# Shaping a minibinder against a Brevibacterium DUF1499 protein

The binder covers a face of beta sheet on the DUF1499 domain-containing protein from Brevibacterium, where nonpolar side chains and exposed backbone lie between polar residues and loops. No experimental data underlie the structures or binding outcomes described here; all are predictions.

Target sequence: MSTKQNQRRFAAPAPAVYEAVTAAAQNAIQVMERDEQTLSLVWQTKKSLFSWGHIVGARVAPDGDGAVLDLVVSGLPDAPRALMDGKKNESMGQRVLDEVAAHLE

Starting binder, 68 residues: SEEEAEAKAEDRALAEKLKGYSAFQLKGAIGIFTDLVKVVAALGMPKKILNKYKRRLKTAEEQLKKVQ

Co-folded model of the target and the binder:
């Protein structure tokens, strides 16, 4: 089992970044946790031929006039797995960060 | 409390749903709950949430033992 963490600062207020995270998760199979007090969201991504999906967790914290997004991505262990789950977790994390950035533009 | 009652109802509903799962489906659920425990812990979310997924993981593991 592998878990990848990503962190990125955005020059937008924490509520705006959290809205962008929520938008990036709108194609989730299921939102597992939502906590607007801590600006946290945990969701399961859609499955593919080479992956049974990922669990993605996000937390947004204010940082001056911007915000820092903490992102954690983990794969599902109990289905036919792609050979390089660590690479998939890293790639999924970068895709989520890119989607958040796109929503903030 | 209402929050505690809702959590217990959710736990019972999960346990009932898992009774219909095959061993393959149970292993999938165990994987999901394992990943949720890891992600929730890494984010530093409240222990109540972490303990919820630890309980769900245990429920799925116990059910798997029954069907294997």
């Amino acid at each position: 089992m592998s878990t990848k963490q990503n962190q990125r600062r955005f020059a937008a207020p924490a509520p705006a970044v959290y809205e962008a995270v929520t938008a990036a998760a709108q194609n989730a199979i299921q939102v597992m946790e939502r906590d607007e007090q801590t600006l946290s969201l945990v969701w399961q991504t859609k499955k593919s031929l080479f992956s049974w999906g990922h669990i993605v967790g996000a937390r947004v914290a204010p940082d001056g006039d911007g915000a820092v997004l903490d992102l954690v991505v983990s794969g599902l262990p109990d289905a036919p797995r792609a050979l390089m789950d660590g690479k998939k977790n890293e790639s999924m994390g970068q895709r989520v960060l890119d989607e958040v950035a796109a929503h903030l533009e | 409390s209402e929050e505690e009652a809702e959590a217990k109802a959710e736990d019972r509903a999960l346990a009932e749903k898992l009774k219909g799962y095959s061993a393959f489906q149970l292993k999938g659920a165990i994987g999901i709950f394992t990943d949720l425990v890891k992600v929730v812990a890494a984010l530093g979310m409240p222990k109540k949430i972490l303990n919820k997924y630890k309980r769900r993981l245990k429920t799925a593991e116990e059910q798997l033992k029954k069907v294997q």

The binder's second helix lies across the sheet, placing L36, V39, A42 and L43 over a patch that includes target M32, I55, G57 and V72. Binder D35 hydrogen-bonds to target S74, while the following loop and third helix gather around target E33. Each variant is built on the baseline, the best design so far, and its mutations are carried forward only if it improves on that design.

## The second helix on the sheet

The predicted effect of I32H with L43T on binding is neutral. Histidine gives up the isoleucine's packing against target L76 and only grazes the sheet. Threonine stays on target G57 and A58 but loses V72 and the backbone hydrogen bond to R59. New contacts from the binder's loop to target R34 and D35 may compensate. The starting design remains the baseline.

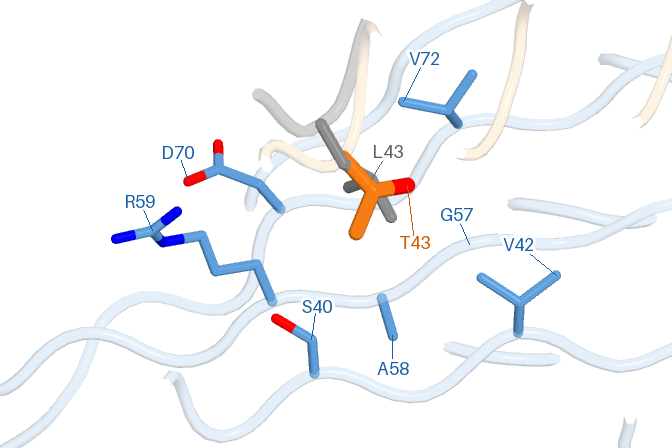
L43T near target G57, A58, R59 and V72, with the old side chain gray, the new one orange and target residues blue. Only one of the repeated predictions is pictured each time, with dashes for its possible hydrogen bonds; a bond that most other predictions lack is treated as absent in the text.

Predicted affinity with L36A, K38I and L43D is compromised. Alanine scarcely reaches target M32 and I55, and I38 exchanges packing on target M1 for a glancing contact with T3. Binder D43 hydrogen-bonds to the backbone of target A58 and R59, but both it and binder V39 lose target V72. The polar gains probably cannot repay the lost nonpolar packing.

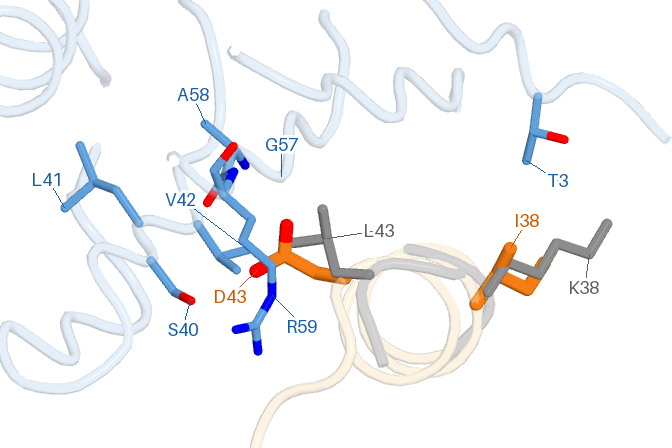
L43D and K38I with target T3, G57, A58 and R59.

L26H with I32Y brings a decline from the baseline in computed affinity. Binder position 26 has no lasting target contact before or after. Tyrosine 32 leaves target L76 to pack against Q44, W52 and I55, adding a hydrogen bond to Q44. These apparently useful contacts do not explain the decline.

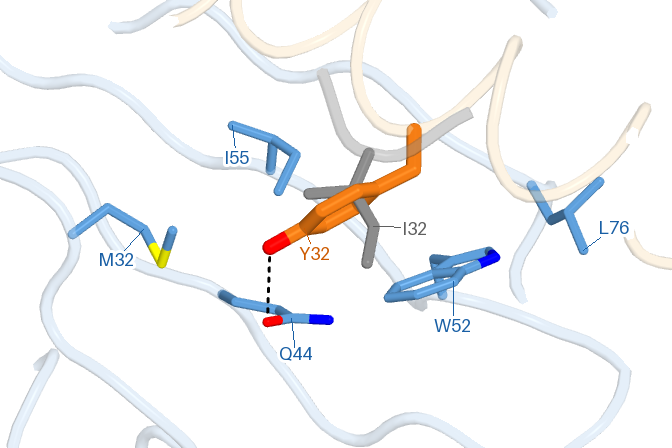
I32Y among target Q44, W52, I55 and L76.

For the binder carrying D35K, A42F and L43S, modelled association is strongly disfavored. Lysine keeps contact with target G75 but loses the aspartate's hydrogen bonds to S74 and the L76 backbone, plausibly because its charged amine cannot accept them. Binder F42 meets target V72, as alanine did. Serine 43 surrenders the leucine's packing, making only a backbone hydrogen bond to target S40.

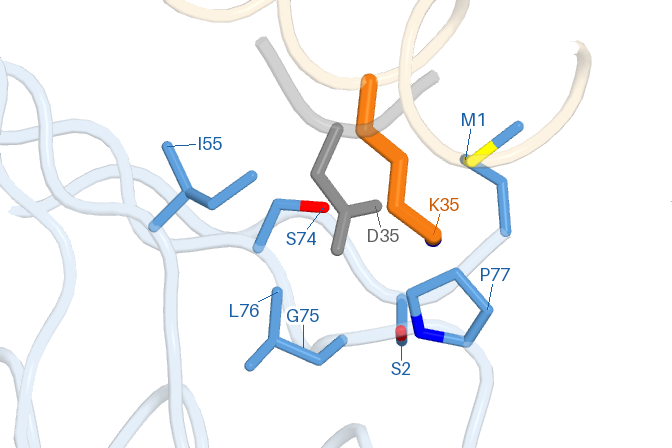
D35K beside target I55, S74, G75 and L76.

The K27R, L43N and M45W variant is predicted to bind far worse. It has no reliable placement on the target, so its contacts cannot be read. In the baseline, K27 makes no lasting contact, L43 covers target G57, A58 and V72, and M45 lies against target E33 and V42. A polar residue and a bulky ring may together disrupt that fit.

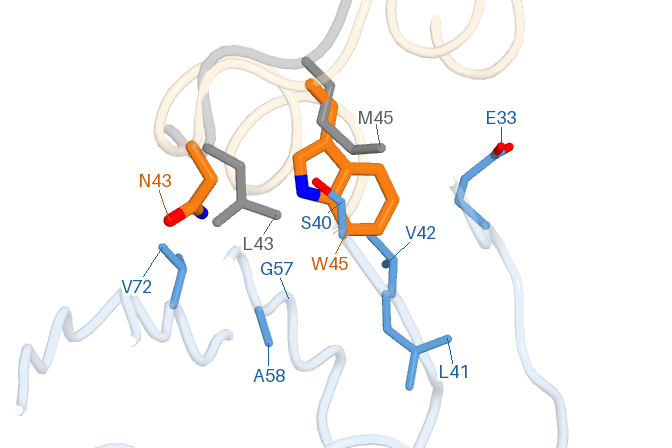
L43N and M45W, laid onto the baseline's pose, near target E33, V42, G57 and V72.

The computed effect of D35N, L36S and V39Q on binding is strongly unfavorable. Again, no dependable bound arrangement emerges. All the replaced residues rested against target I55, with binder L36 also reaching target M32 and binder V39 reaching target V72. Serine and glutamine probably make this face too polar, although the separate effects are unknown.

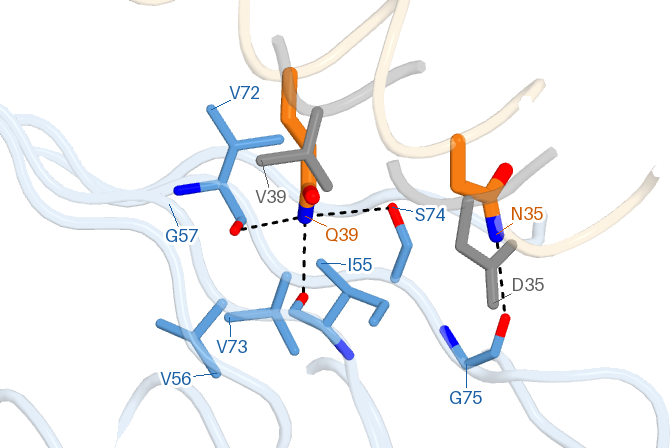
V39Q and D35N with target I55, V72 and S74.

With G28S and L43A, expected affinity is severely compromised. Binder position 28 stays clear of the target, while alanine 43 merely brushes target R59, D70 and V72. The binder shifts, and its D35 loses packing on target I55 and S74 and the bond to the L76 backbone. Shortening residue 43 may remove an anchor for the whole helix, though G28S could contribute.

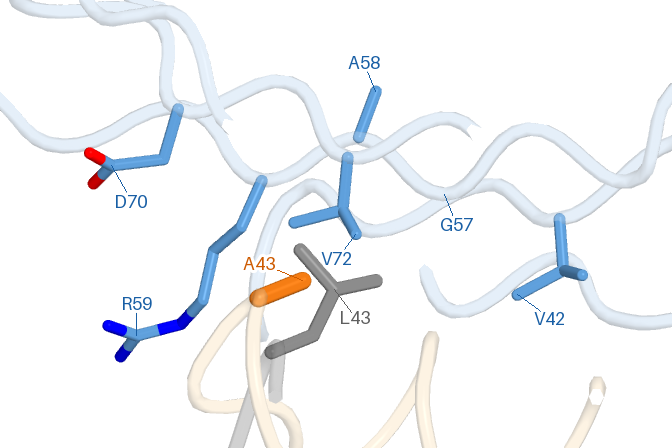
L43A near target G57, R59, D70 and V72.

F24L with L43M brings an improvement over the baseline in predicted affinity. Methionine preserves the leucine's packing on target G57, A58 and V72 and the backbone hydrogen bond to R59, and also reaches target V42. Its long, flexible side chain may suit the space above a glycine. Binder L24 lets go of target W52, and binder D35 loses its bond to the target L76 backbone. The gain cannot be assigned to either mutation alone, and both enter the new baseline.

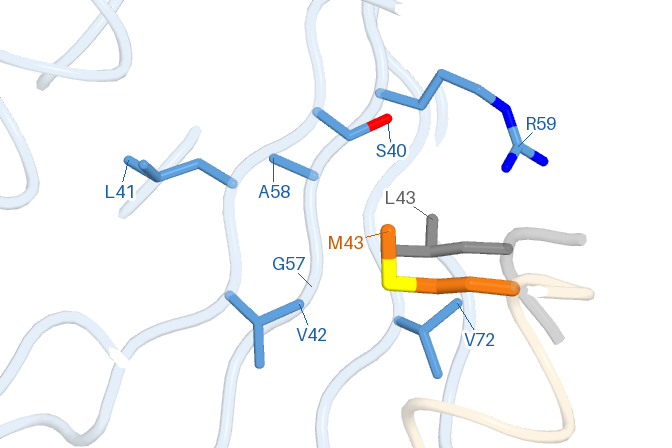
L43M among target V42, G57, A58, R59 and V72.

## The polar flanks at target S74 and E33

For the binder carrying D35E and Y53W, predicted association is disfavored relative to this baseline. Glutamate retains the hydrogen bond to target S74 but loses packing against I55 and S74. Tryptophan keeps the hydrogen bond to target E33 and adds M32, while binder M45 comes away from target E33. The larger side chains may fit poorly among their present neighbors.

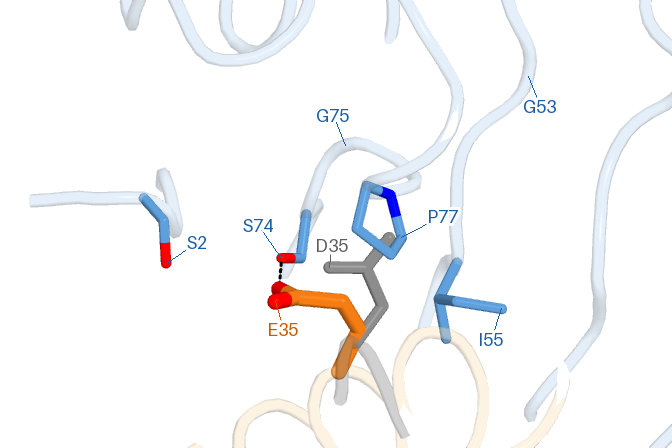
D35E beside target I55, S74, G75 and P77.

The G28Y and Y53K variant is expected to bind worse. Tyrosine 28 only skims target Q44 and K47. Lysine 53 forms a salt bridge with target E33 and a hydrogen bond to the M32 backbone, but binder K52 loses its own bridge, and binder L36 loses target I55. The added charge seems to replace an existing ion pair without strengthening the interface.

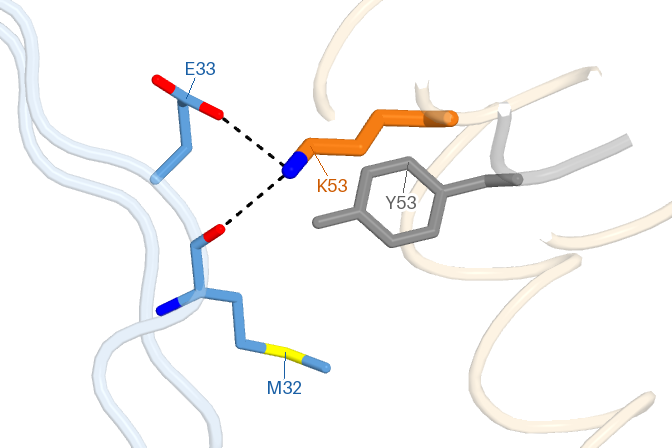
Y53K with target M32 and E33.

## The nonpolar center and its rim

The modelled effect of V39I with I49L on binding is strongly unfavorable. Leucine 49 lies against target E33 much as isoleucine did. Isoleucine 39 keeps target I55 and V72 and trades S74 for V42, while binder M43 loses that same valine. Binder A42 and K38 also separate from target V72 and M1, respectively. Even an extra methyl group may crowd this central region.

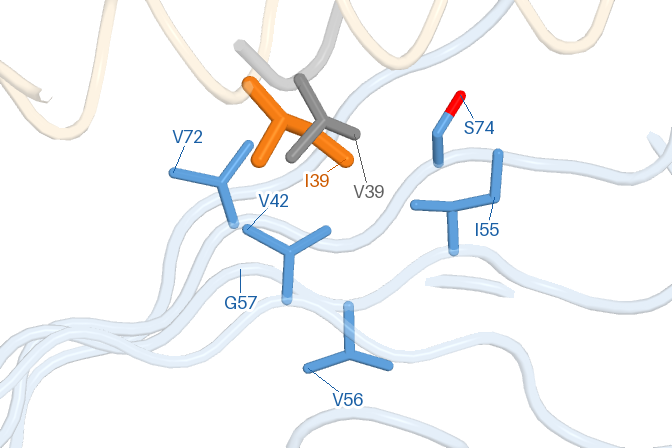
V39I among target V42, I55, V72 and S74.

Computed affinity with A29I, I32V and M45H is severely compromised. Binder residue 32, which rests on target Q44 in the current baseline, moves to W52 and I55, and binder I29 grazes target W52. Histidine 45 abandons the methionine's contacts with target E33 and V42 and hardly reaches R59. The binder changes position, perhaps because its loop has lost support.

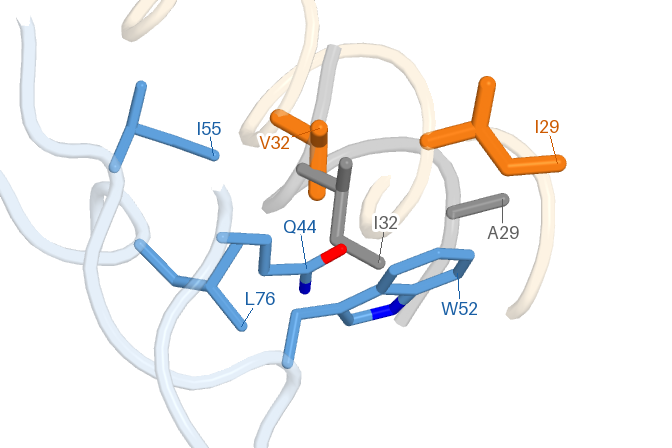
I32V and A29I near target Q44, W52 and I55.

M43D with M45W brings a steep decline from the baseline in predicted affinity. No trustworthy pose remains. The methionines covered target V42 together, with M43 extending across target G57, A58 and V72. Burying a carboxylate there would carry a cost in lost hydration, and tryptophan may be too bulky for the loop site; either could matter.

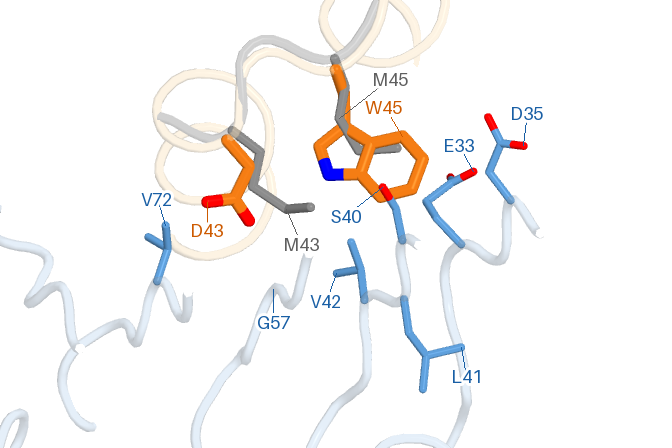
M43D and M45W, laid onto the baseline's pose, near target E33, V42, G57 and V72.

For the binder carrying A29L and I32V, modelled association is on par with the baseline. Binder position 29 makes no persistent contact with either side chain, and valine 32 reduces packing on target Q44 to a light touch on Q44 and I55. Neither mutation is kept. Tolerance of I32V here suggests that A29I or M45H mattered more in the earlier combination.

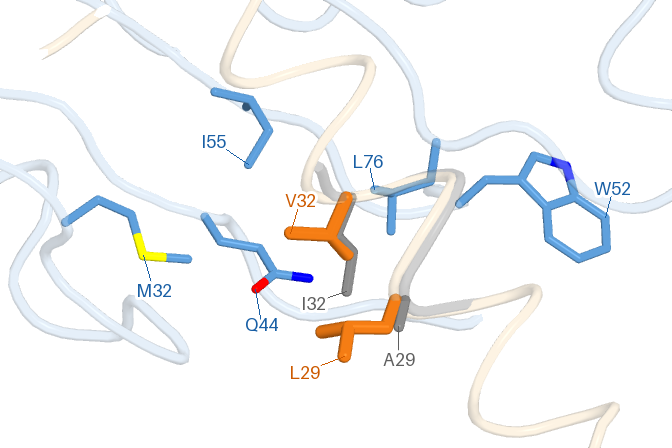
I32V and A29L near target M32, Q44, W52 and I55.

The D35L, L36F and M43I variant is predicted to bind far worse. Leucine 35 spreads over target M1, I55, S74, L76 and P77 but cannot supply the side-chain hydrogen bond to S74. Binder F36 and V39 pick up target V42 as binder I43 loses it, and V39 leaves target V72. Broader nonpolar contact apparently does not make up for the missing bond and rearranged center.

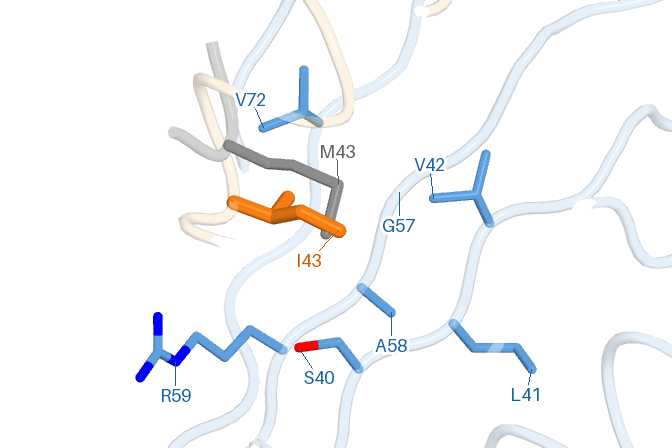
M43I with target V42, G57, A58 and V72.

The expected effect of A29V with K38Y on binding is unfavorable. Binder position 29 still has no stable partner on the target. Tyrosine 38 keeps the lysine's contact with target M1 and adds T3, so the contacts offer no clear reason for the decline.

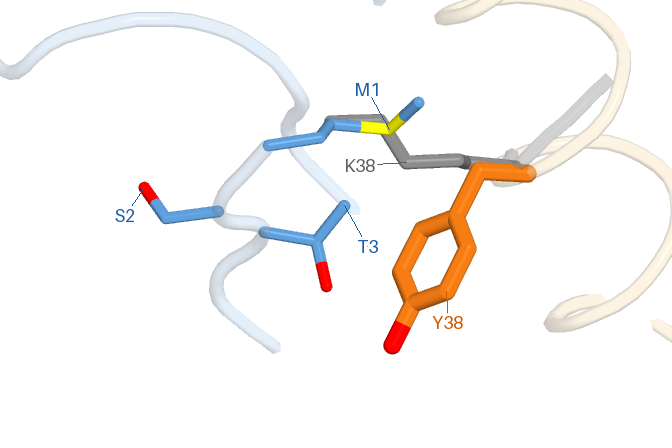
K38Y beside target M1, S2 and T3.

## Across the sheet from target M32 to S74

Predicted affinity with D35E, L36T and Y53W is improved. Glutamate holds the hydrogen bond to target S74 and packs against I55 and L76. Threonine keeps target M32 but releases I55, and tryptophan reaches M32 while hydrogen-bonding to target E33. Binder K38 loses target M1. All three mutations join the baseline.

D35E and Y53W fared worse without L36T, so that mutation makes the difference in this combination. The smaller threonine may give its enlarged neighbors room to settle; its effect without them is untested.

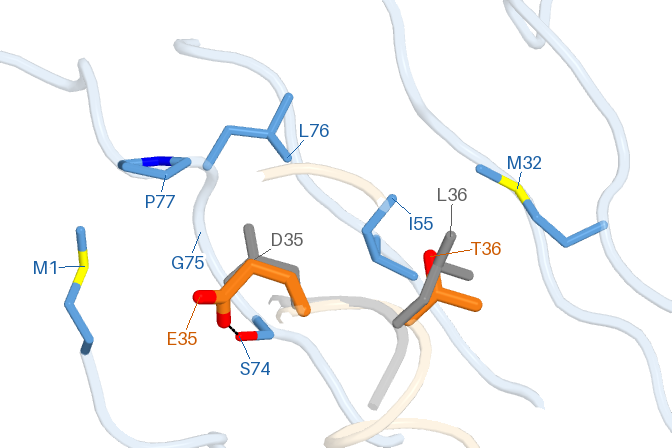
D35E and L36T among target M32, I55, S74 and L76.

E35K, K52E and W53Q bring a sharp decline from the new baseline in computed affinity. The binder cannot be placed with confidence. The mutations remove the acceptor for target S74, take the ring off target M32, and turn the salt-bridge partner of target E33 into a like charge. Repulsion and lost packing are both plausible causes.

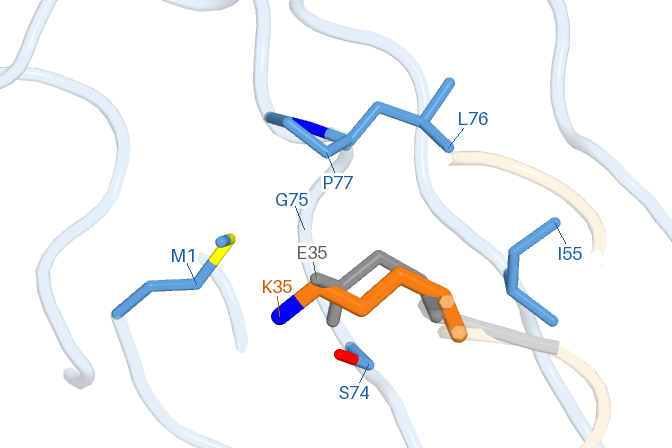
E35K with target I55, S74 and L76.

For the binder carrying T36Y and K52F, predicted association is strongly disfavored. Its bound position is also uncertain. Tyrosine may overfill the space where threonine met target M32, and phenylalanine cannot replace the lysine's salt bridge to target E33. The baseline stands.

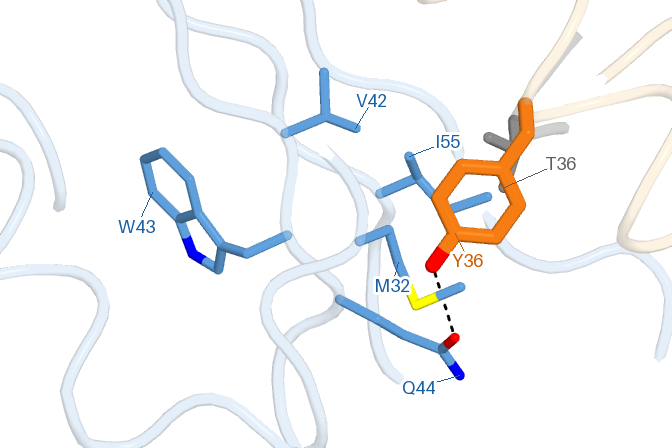
T36Y near target M32, V42, Q44 and I55.

## The whole interface

The best design overall carries F24L, D35E, L36T, L43M and Y53W. It is predicted to bind better than the start, with a confidently modelled interface.

Final sequence: SEEEAEAKAEDRALAEKLKGYSALQLKGAIGIFTETVKVVAAMGMPKKILNKWKRRLKTAEEQLKKVQ

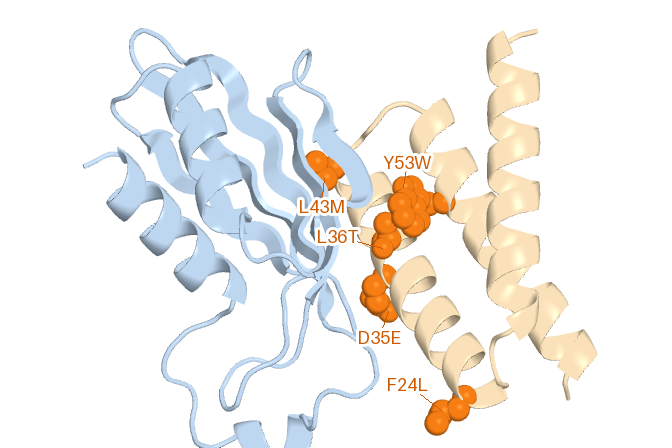
The final complex, with the target pale blue, the binder pale orange and side chains that differ from the start as orange spheres.

The predictions favor a closely fitted nonpolar center: binder V39 on target I55 and V72, a small A42 beside it, and a flexible methionine at 43 spanning target V42, G57, A58 and V72. On one flank, they favor an acidic binder residue 35 that hydrogen-bonds to target S74. On the other, target E33 is met by packing from binder M45 and I49, a salt bridge from K52 and an aromatic hydrogen-bond donor at 53. The larger E35 and W53 pair is favored with a compact threonine at 36, but not with leucine. Binder position 32 allows some variation.

Variants with charged or very small residues at binder position 43, rings at 36 or 45, larger residues at 39, or no acid at 35 or lysine at 52 are all predicted to bind worse. Each carries other mutations, so these cautions are inferences. Taken together, the predictions favor side chains sized to fit with their neighbors and preserve both polar flanks over bulk that merely touches more of the target.